# Varying a minibinder against an adenylyltransferase/cytidyltransferase family protein

The target is an adenylyltransferase/cytidyltransferase family protein from Bacillota, or possibly one domain of it.

Target sequence: MTKILTFGVYDYFHLGHLRLFKQCRKFADYLIVAVQDGEYILKYKPDSRIMYSTEERVEMIEALRTVDEVIVYDSVCSKTLEKIDFDILALGEDHQGSRFEEVEKWCNEHGKRVIRMKRTPGICSSMIKESL

Starting binder: MSREFLKFMAKFIILLEDKPDQEIYIKYLIKMIKARQKLQNGEISEEESNKIYKSIFESYVKELNQ

This is the structural model for those sequences.
């Protein structure tokens, strides 16, 4: 059984998130969705507007048929990754820089595949927030 | 958060998974969020909000099936 892992906030859930999950499942039989802890987000971005608590986001995402497991994380790093049983890491095209280079190196060293996902154009959480 | 609000929101995203119409989904999601804000602001009771969540969800299902 092949397990794919993806990371995100998933606060204002939308079709772009769902399409990302379906795209992940084209590569693996088991989808792990890591939901970022709300307290961690607010610690480093105190002006963030987060509608749902961490527990609420976990509960909603767990209800989806495309999602097999939900976990909570603070940040994407090797320390987080070593705790998770996965085979494939799915990153967005915008996940660049030294932190993600470290993550990709760790994956290569531990036999994990890294894939880059394209996002769905024209869909984002800011569109929902602006309508409120 | 009201347990009923979360219950209906989970149903919303399950339905989006089955019938992926973003425009209709966002229309009714905004209604859900505004109803919750009225509850949080004390403009309506929890009992009133639960009835409103149910009504909004029923309208979402109806429009998806048109």
């Amino acid at each position: 059984m092949t397990k794919i892992l993806t990371f995100g906030v998933y606060d204002y859930f939308h079709l772009g998130h769902l399409r990302l999950f379906k795209q992940c499942r084209k590569f693996a039989d088991y989808l792990i969705v890591a939901v970022q802890d709300g307290e961690y987000i607010l610690k480093y971005k105190p002006d963030s507007r987060i509608m749902y608590s961490t527990e609420e986001r976990v509960e909603m995402i767990e209800a989806l048929r495309t999602v097999d497991e939900v976990i909570v994380y603070d940040s994407v790093c090797s320390k987080t990754l070593e705790k998770i049983d996965f085979d494939i890491l799915a990153l967005g095209e915008d996940h660049q820089g030294s932190r993600f280079e470290e993550v990709e190196k760790w994956c290569n060293e531990h036999g994990k595949r890294v894939i880059r996902m394209k996002r769905t154009p024209g869909i984002c959480s800011s569109m929902i927030k602006e309508s409120l | 958060m009201s347990r009923e609000f979360l219950k209906f929101m989970a149903k919303f995203i399950i339905l989006l998974e089955d019938k992926p119409d973003q425009e209709i989904y966002i229309k009714y999601l905004i209604k859900m969020i505004k109803a919750r804000q009225k509850l949080q602001n004390g403009e309506i009771s929890e009992e009133e909000s639960n009835k409103i969540y149910k009504s909004i969800f029923e309208s979402y299902v109806k429009e998806l099936n048109q």

Every structure and outcome here comes from computed models and their scores, not from measurement.

## R to D at position 3

Swapping R to D at binder position 3 is predicted to be tolerated. R3, in the first helix, only grazes target E59, and D3 makes no lasting contact. So marginal a contact may explain why reversing the charge matters little. The starting design remains the incumbent, the best design so far, on which each variant is built and against which it is judged.

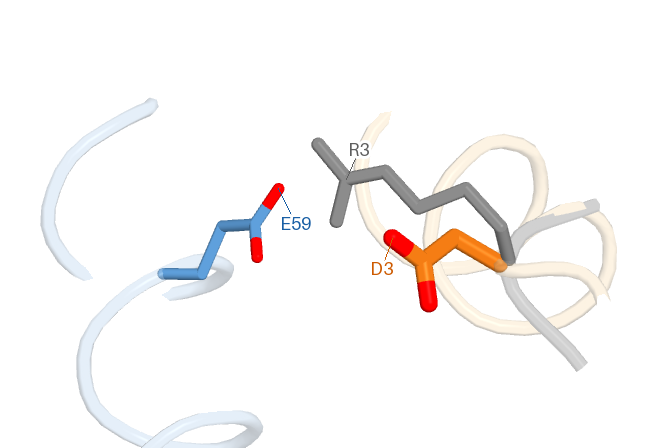
R to D at position 3 near target E59, with the old side chain gray, the new one orange and the target blue. In every panel, a dashed line is a polar contact in that particular model; the description keeps to bonds found in a majority of the models.

## D to V at position 18 and I to R at position 33

Combining D to V at position 18 with I to R at position 33 is expected to reduce affinity. Binder D18, in the first helix, forms a salt bridge with target R65, while I33, in the second, rests against target M51 and L132. The variant cannot be placed reliably, so its contacts are unknown. Losing the charge pair or putting a charge against nonpolar residues could be responsible. Neither swap is kept.

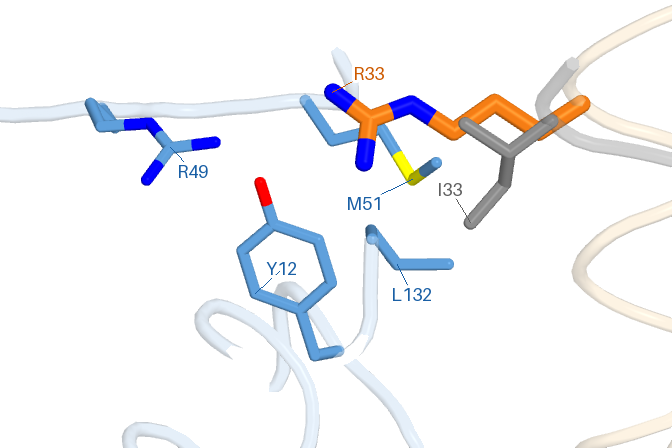
I to R at position 33, with target Y12, R49, M51 and L132.

## K to S at position 34

With K to S at position 34, the score is essentially unchanged. K34, in the binder's second helix, brushes target S131, and serine has no steady partner. Binder I33 gains contact with target Y12, to no evident benefit. The incumbent stays.

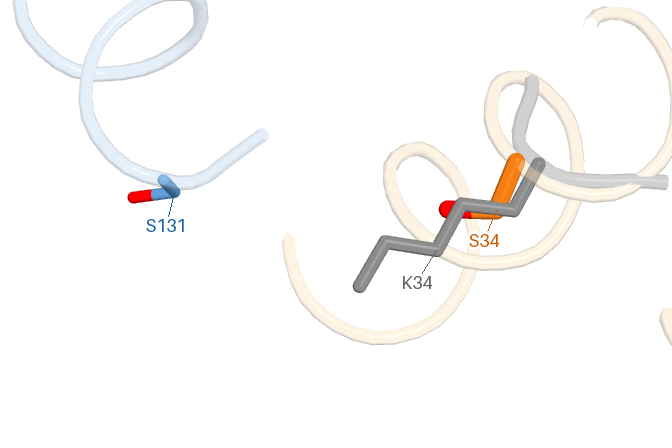
K to S at position 34, with target S131.

## I to R at position 14

The swap of I to R at position 14 is predicted to be advantageous. In the binder's first helix, I14 touches target A63. R14 hydrogen bonds to the backbone of A63 and lies along target R65, and these contacts apparently outweigh the closeness of two positive charges. Binder M9 also gains contact with target M60, and binder I33 with target Y12. This variant becomes the incumbent.

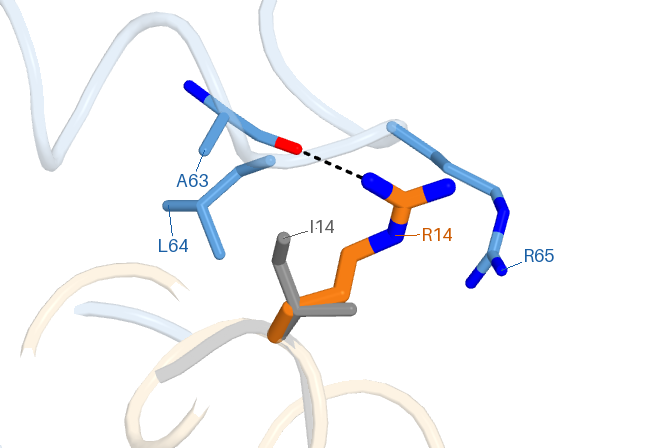
I to R at position 14, with target A63, L64 and R65.

## L to F at position 16 and D to L at position 18

A variant with L to F at position 16 and D to L at position 18 is inferior by the score. Binder L16, in the first helix, sits against target F13, H14 and L15, and phenylalanine extends this to target L18. Leucine at binder position 18, however, gives up the salt bridge to target R65 and finds no replacement. That loss is a plausible cause, though the larger ring may contribute. The incumbent is unchanged.

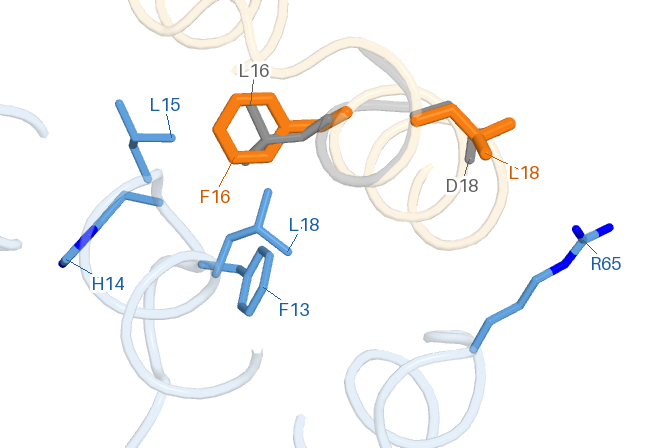
L to F at position 16 and D to L at position 18, with target F13, H14, L15, L18 and R65.

## K to H at position 34

Changing K to H at position 34 is expected to leave affinity about the same. In the incumbent, K34 contacts target L132, which histidine only skims. Binder R36 gains a salt bridge to target E56, while binder I33 loses target Y12. Position 34 again appears peripheral, and lysine stays.

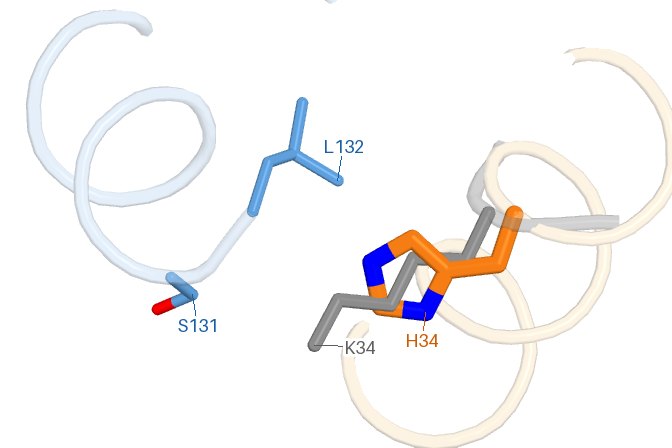
K to H at position 34, with target S131 and L132.

## L to W at position 16 and Q to M at position 22

Together, L to W at position 16 and Q to M at position 22 are predicted to be severely damaging. Binder L16 fits against target F13, H14 and L15. Q22, in the second helix, hydrogen bonds to the backbone of target L15 and touches both L15 and I123. The variant has no dependable modelled placement. Tryptophan may be too bulky, and methionine cannot supply the amide's hydrogen bond, but the effects cannot be separated. Both swaps are dropped.

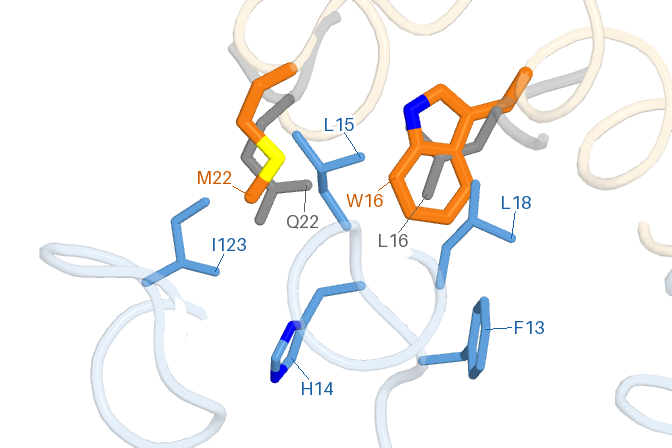
L to W at position 16 and Q to M at position 22, with target F13, H14, L15, L18 and I123.

## I to M at position 13

Swapping I to M at position 13 is expected to enhance affinity greatly. From the binder's first helix, both side chains meet the same hydrophobic patch of target F13, M60 and L64, so the partners alone do not explain the gain. Unbranched, flexible methionine may fit the patch better than isoleucine. Among other shifts, binder R36 gains a salt bridge to target E56 and binder L16 loses target H14. The new incumbent carries M13 and R14.

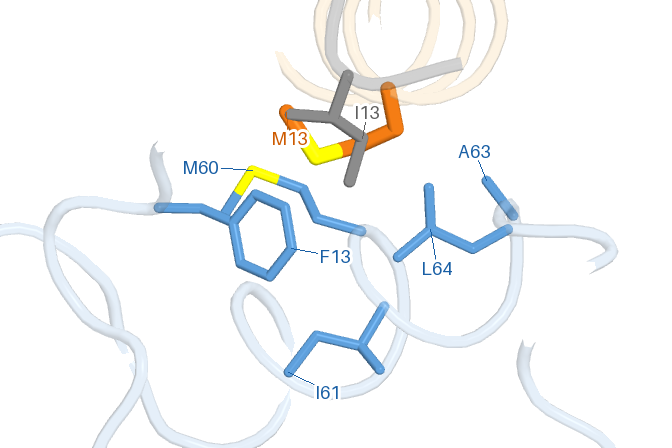
I to M at position 13, with target F13, M60, I61, A63 and L64.

## L to F at position 16 and D to N at position 18

Pairing L to F at position 16 with D to N at position 18 is predicted to be damaging. Binder F16 adds target H14 to the leucine's contacts with F13, L15 and L18. Asparagine resembles aspartate in shape but lacks its charge, and the salt bridge to target R65 disappears. Binder P20 also loses target L15. The charge may well matter, but F16 shares the suspicion. The incumbent holds.

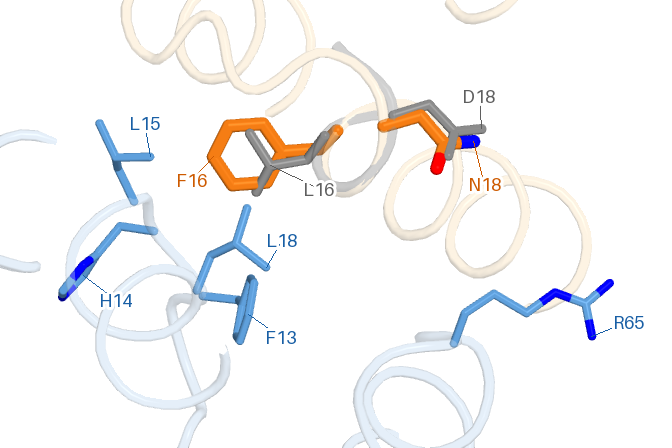
L to F at position 16 and D to N at position 18, with target F13, H14, L15, L18 and R65.

## P to W at position 20

The variant with P to W at position 20 is far inferior by the score. P20, in the loop between the binder's helices, touches target L15, while tryptophan also reaches target L18, R19 and K22. Wider contact does not guarantee a better design. Proline restricts the backbone and may help the loop position both helices. It is retained.

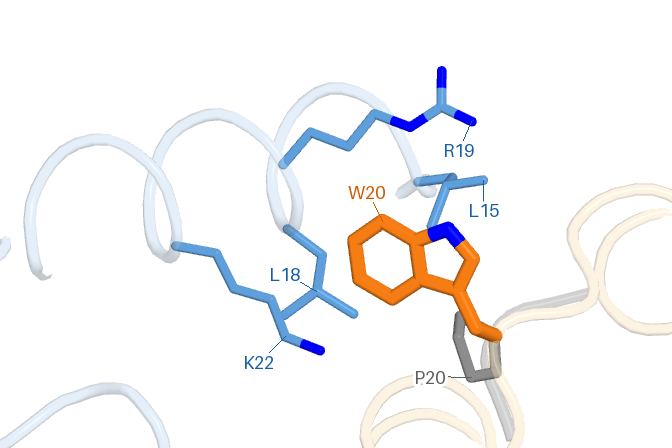
P to W at position 20, with target L15, L18, R19 and K22.

## L to F at position 29

Changing L to F at position 29 is expected to reduce affinity sharply. L29, in the binder's second helix, lies against target I128. Phenylalanine keeps that contact and adds target Y12, and binder R36 gains target Y52. These contacts do not explain the decline, although a rigid ring may fit the space poorly. The incumbent keeps leucine.

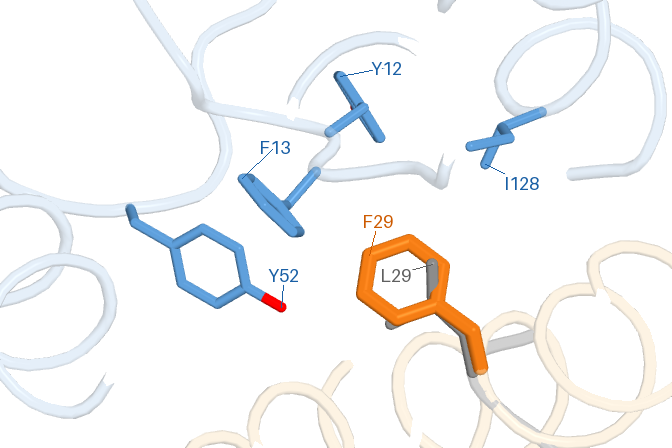
L to F at position 29, with target Y12, F13, Y52 and I128.

## M to Y at position 13 and Q to L at position 22

The combination of M to Y at position 13 and Q to L at position 22 is predicted to be very damaging. Binder Y13 retains target F13, M60 and L64 and adds I61, while L22 touches target L15 and I123 as glutamine does. Tyrosine may crowd the hydrophobic patch or bury its hydroxyl unfavorably, but the swap at position 22 could also contribute. Neither is carried forward.

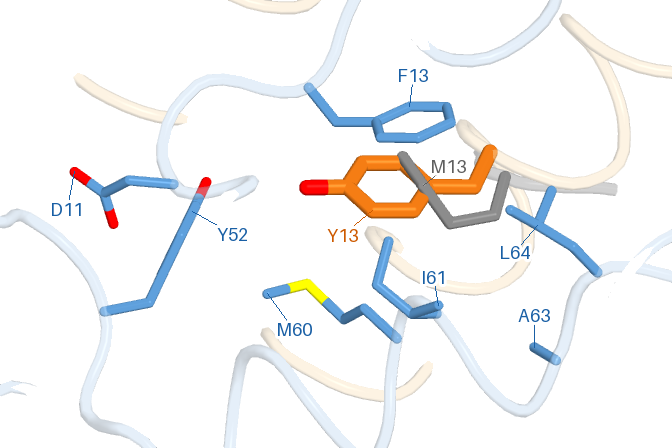
M to Y at position 13, with target residues including F13, M60, I61 and L64.

## M to Q at position 9

With M to Q at position 9, the design is inferior by the score. M9, in the binder's first helix, contacts target M60. Glutamine preserves this and adds a hydrogen bond to target Y52, while binder R14 loses its packing against target A63. The new bond may not repay the cost of stripping water from an amide beside a nonpolar residue. Methionine stays.

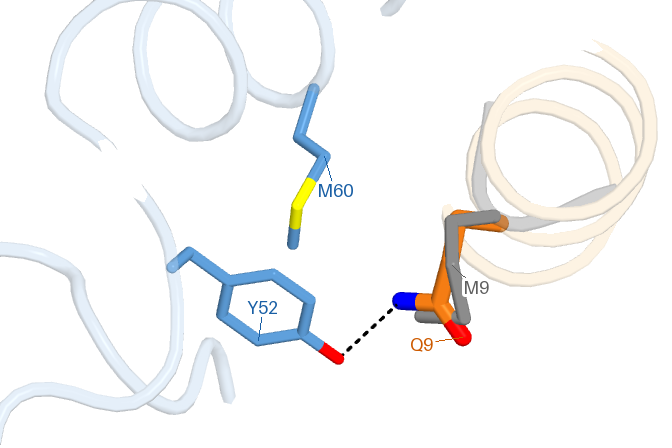
M to Q at position 9, with target Y52 and M60.

## S to D at position 2 and I to K at position 26

A variant with S to D at position 2 and I to K at position 26 is superior by the score. Position 2, in the binder's opening loop, has no persistent target contact before or after. In the second helix, K26 keeps the isoleucine's contact with target I128 and adds a hydrogen bond to the backbone of target M127. Binder R36 also gains contacts with target M51 and Y52. Lysine's long nonpolar stem and polar tip offer a plausible explanation, but neither swap is tested alone. Both enter the incumbent.

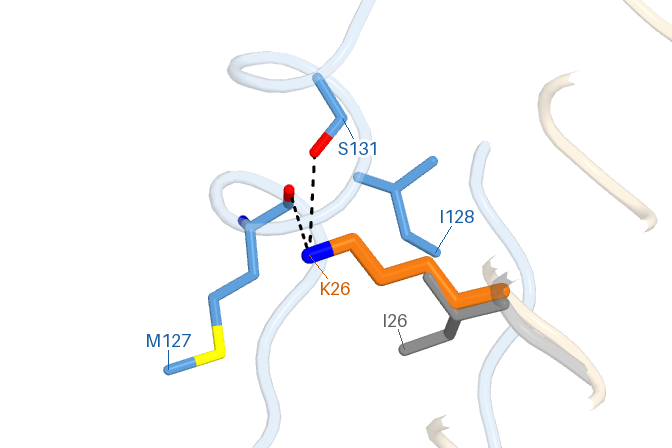
I to K at position 26, with target M127, I128 and S131.

## F to M at position 5

The swap of F to M at position 5 is predicted to be tolerated. Either side chain reaches target Y52 from the binder's first helix, suggesting that a ring is not essential. Binder L6 gains target E59, while binder R36 loses target M51 and Y52. The incumbent keeps F5.

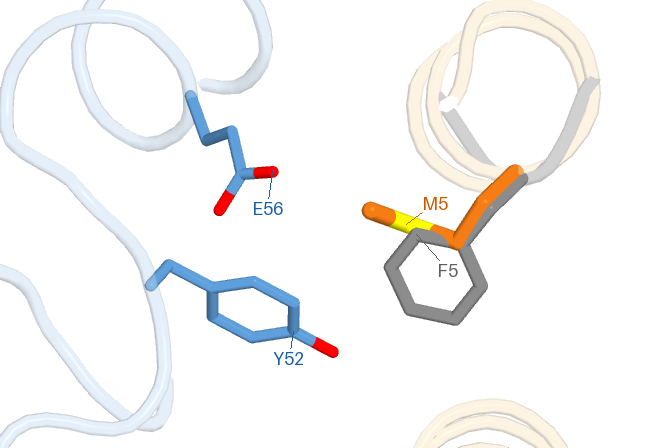
F to M at position 5, with target Y52 and E56.

## R to Y at position 14 and K to Y at position 26

Together, R to Y at position 14 and K to Y at position 26 are expected to reduce affinity greatly. Binder Y14 still hydrogen bonds to the backbone of target A63 and touches R65. Binder Y26 bonds to the backbone of target C124 instead of M127, and lies against H14, M127 and I128. Meanwhile, binder E17 loses its hydrogen bonds to target T66, so accommodating the rings may disturb other parts of the interface. The incumbent stands.

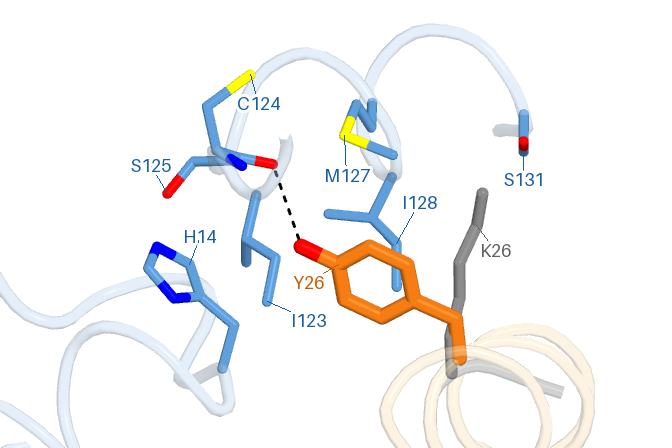
K to Y at position 26, with target residues including H14, C124, M127 and I128.

## A to Y at position 10 and I to T at position 30

Combining A to Y at position 10 with I to T at position 30 is predicted to be strongly damaging. A10, in the binder's first helix, hardly reaches target A63, whereas tyrosine rests against it. In the second helix, T30 keeps the isoleucine's partners, target S131 and L132, but offers less nonpolar surface. Binder E17 again loses its bonds to target T66, and binder L16 loses target L18. Added bulk at position 10 or poorer packing at 30 could be the cause. Neither swap is kept.

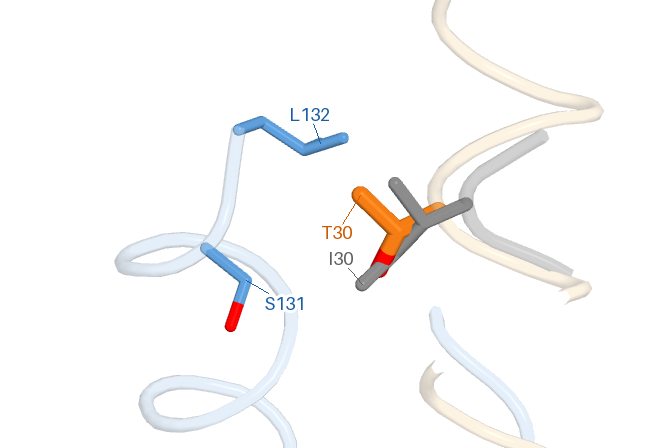
I to T at position 30, with target S131 and L132.

## The resulting design

The best design overall carries S to D at position 2, I to M at position 13, I to R at position 14 and I to K at position 26. It is far superior to the start by the score, and its interface is predicted with confidence.

Final binder: MDREFLKFMAKFMRLLEDKPDQEIYKKYLIKMIKARQKLQNGEISEEESNKIYKSIFESYVKELNQ

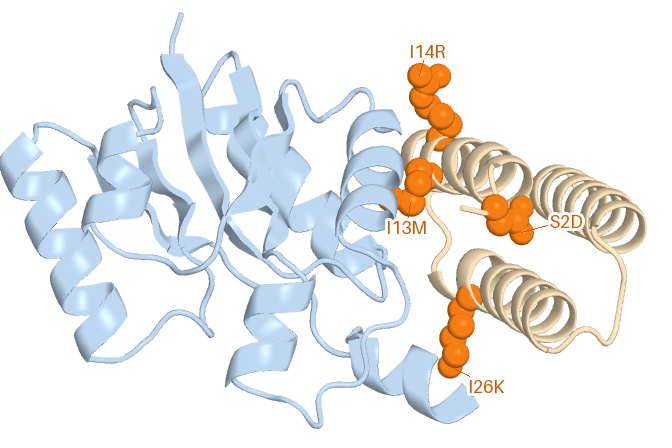
The final complex, with the target pale blue, the binder pale orange and the side chains that differ from the start as orange spheres.

## What this target wants from a binder

The predictions favor a hydrophobic center with polar contacts around it. On the binder's first helix, methionine at position 13 suits target F13, M60 and L64, and methionine is preferred to glutamine at 9. Binder L6 and L16 extend this surface, while position 5 accepts phenylalanine or methionine. On the second helix, Y25 meets target F13, and the aliphatic L29, I30 and I33 cover target I128, L132 and M51.

Around target A63, R65 and T66, the favored design has arginine at 14, a hydrogen-bonding glutamate at 17 and a negative charge at 18. Binder Q22, K26 and R36 bond to the target's backbone elsewhere. Support for positions 16, 18, 22, 26, 30 and 33 comes from paired swaps, and for 6, 17, 25 and 36 from modelled contacts alone. Positions 3 and 34 tolerate the swaps tried, although R3 forms a salt bridge with target E59 in the final model.

The predictions argue for keeping proline at 20 and aspartate at 18, and against adding bulk merely to gain contacts. Every variant that introduces phenylalanine, tyrosine or tryptophan is inferior by the score, with the clearest evidence at positions 20 and 29, where the swap is made alone.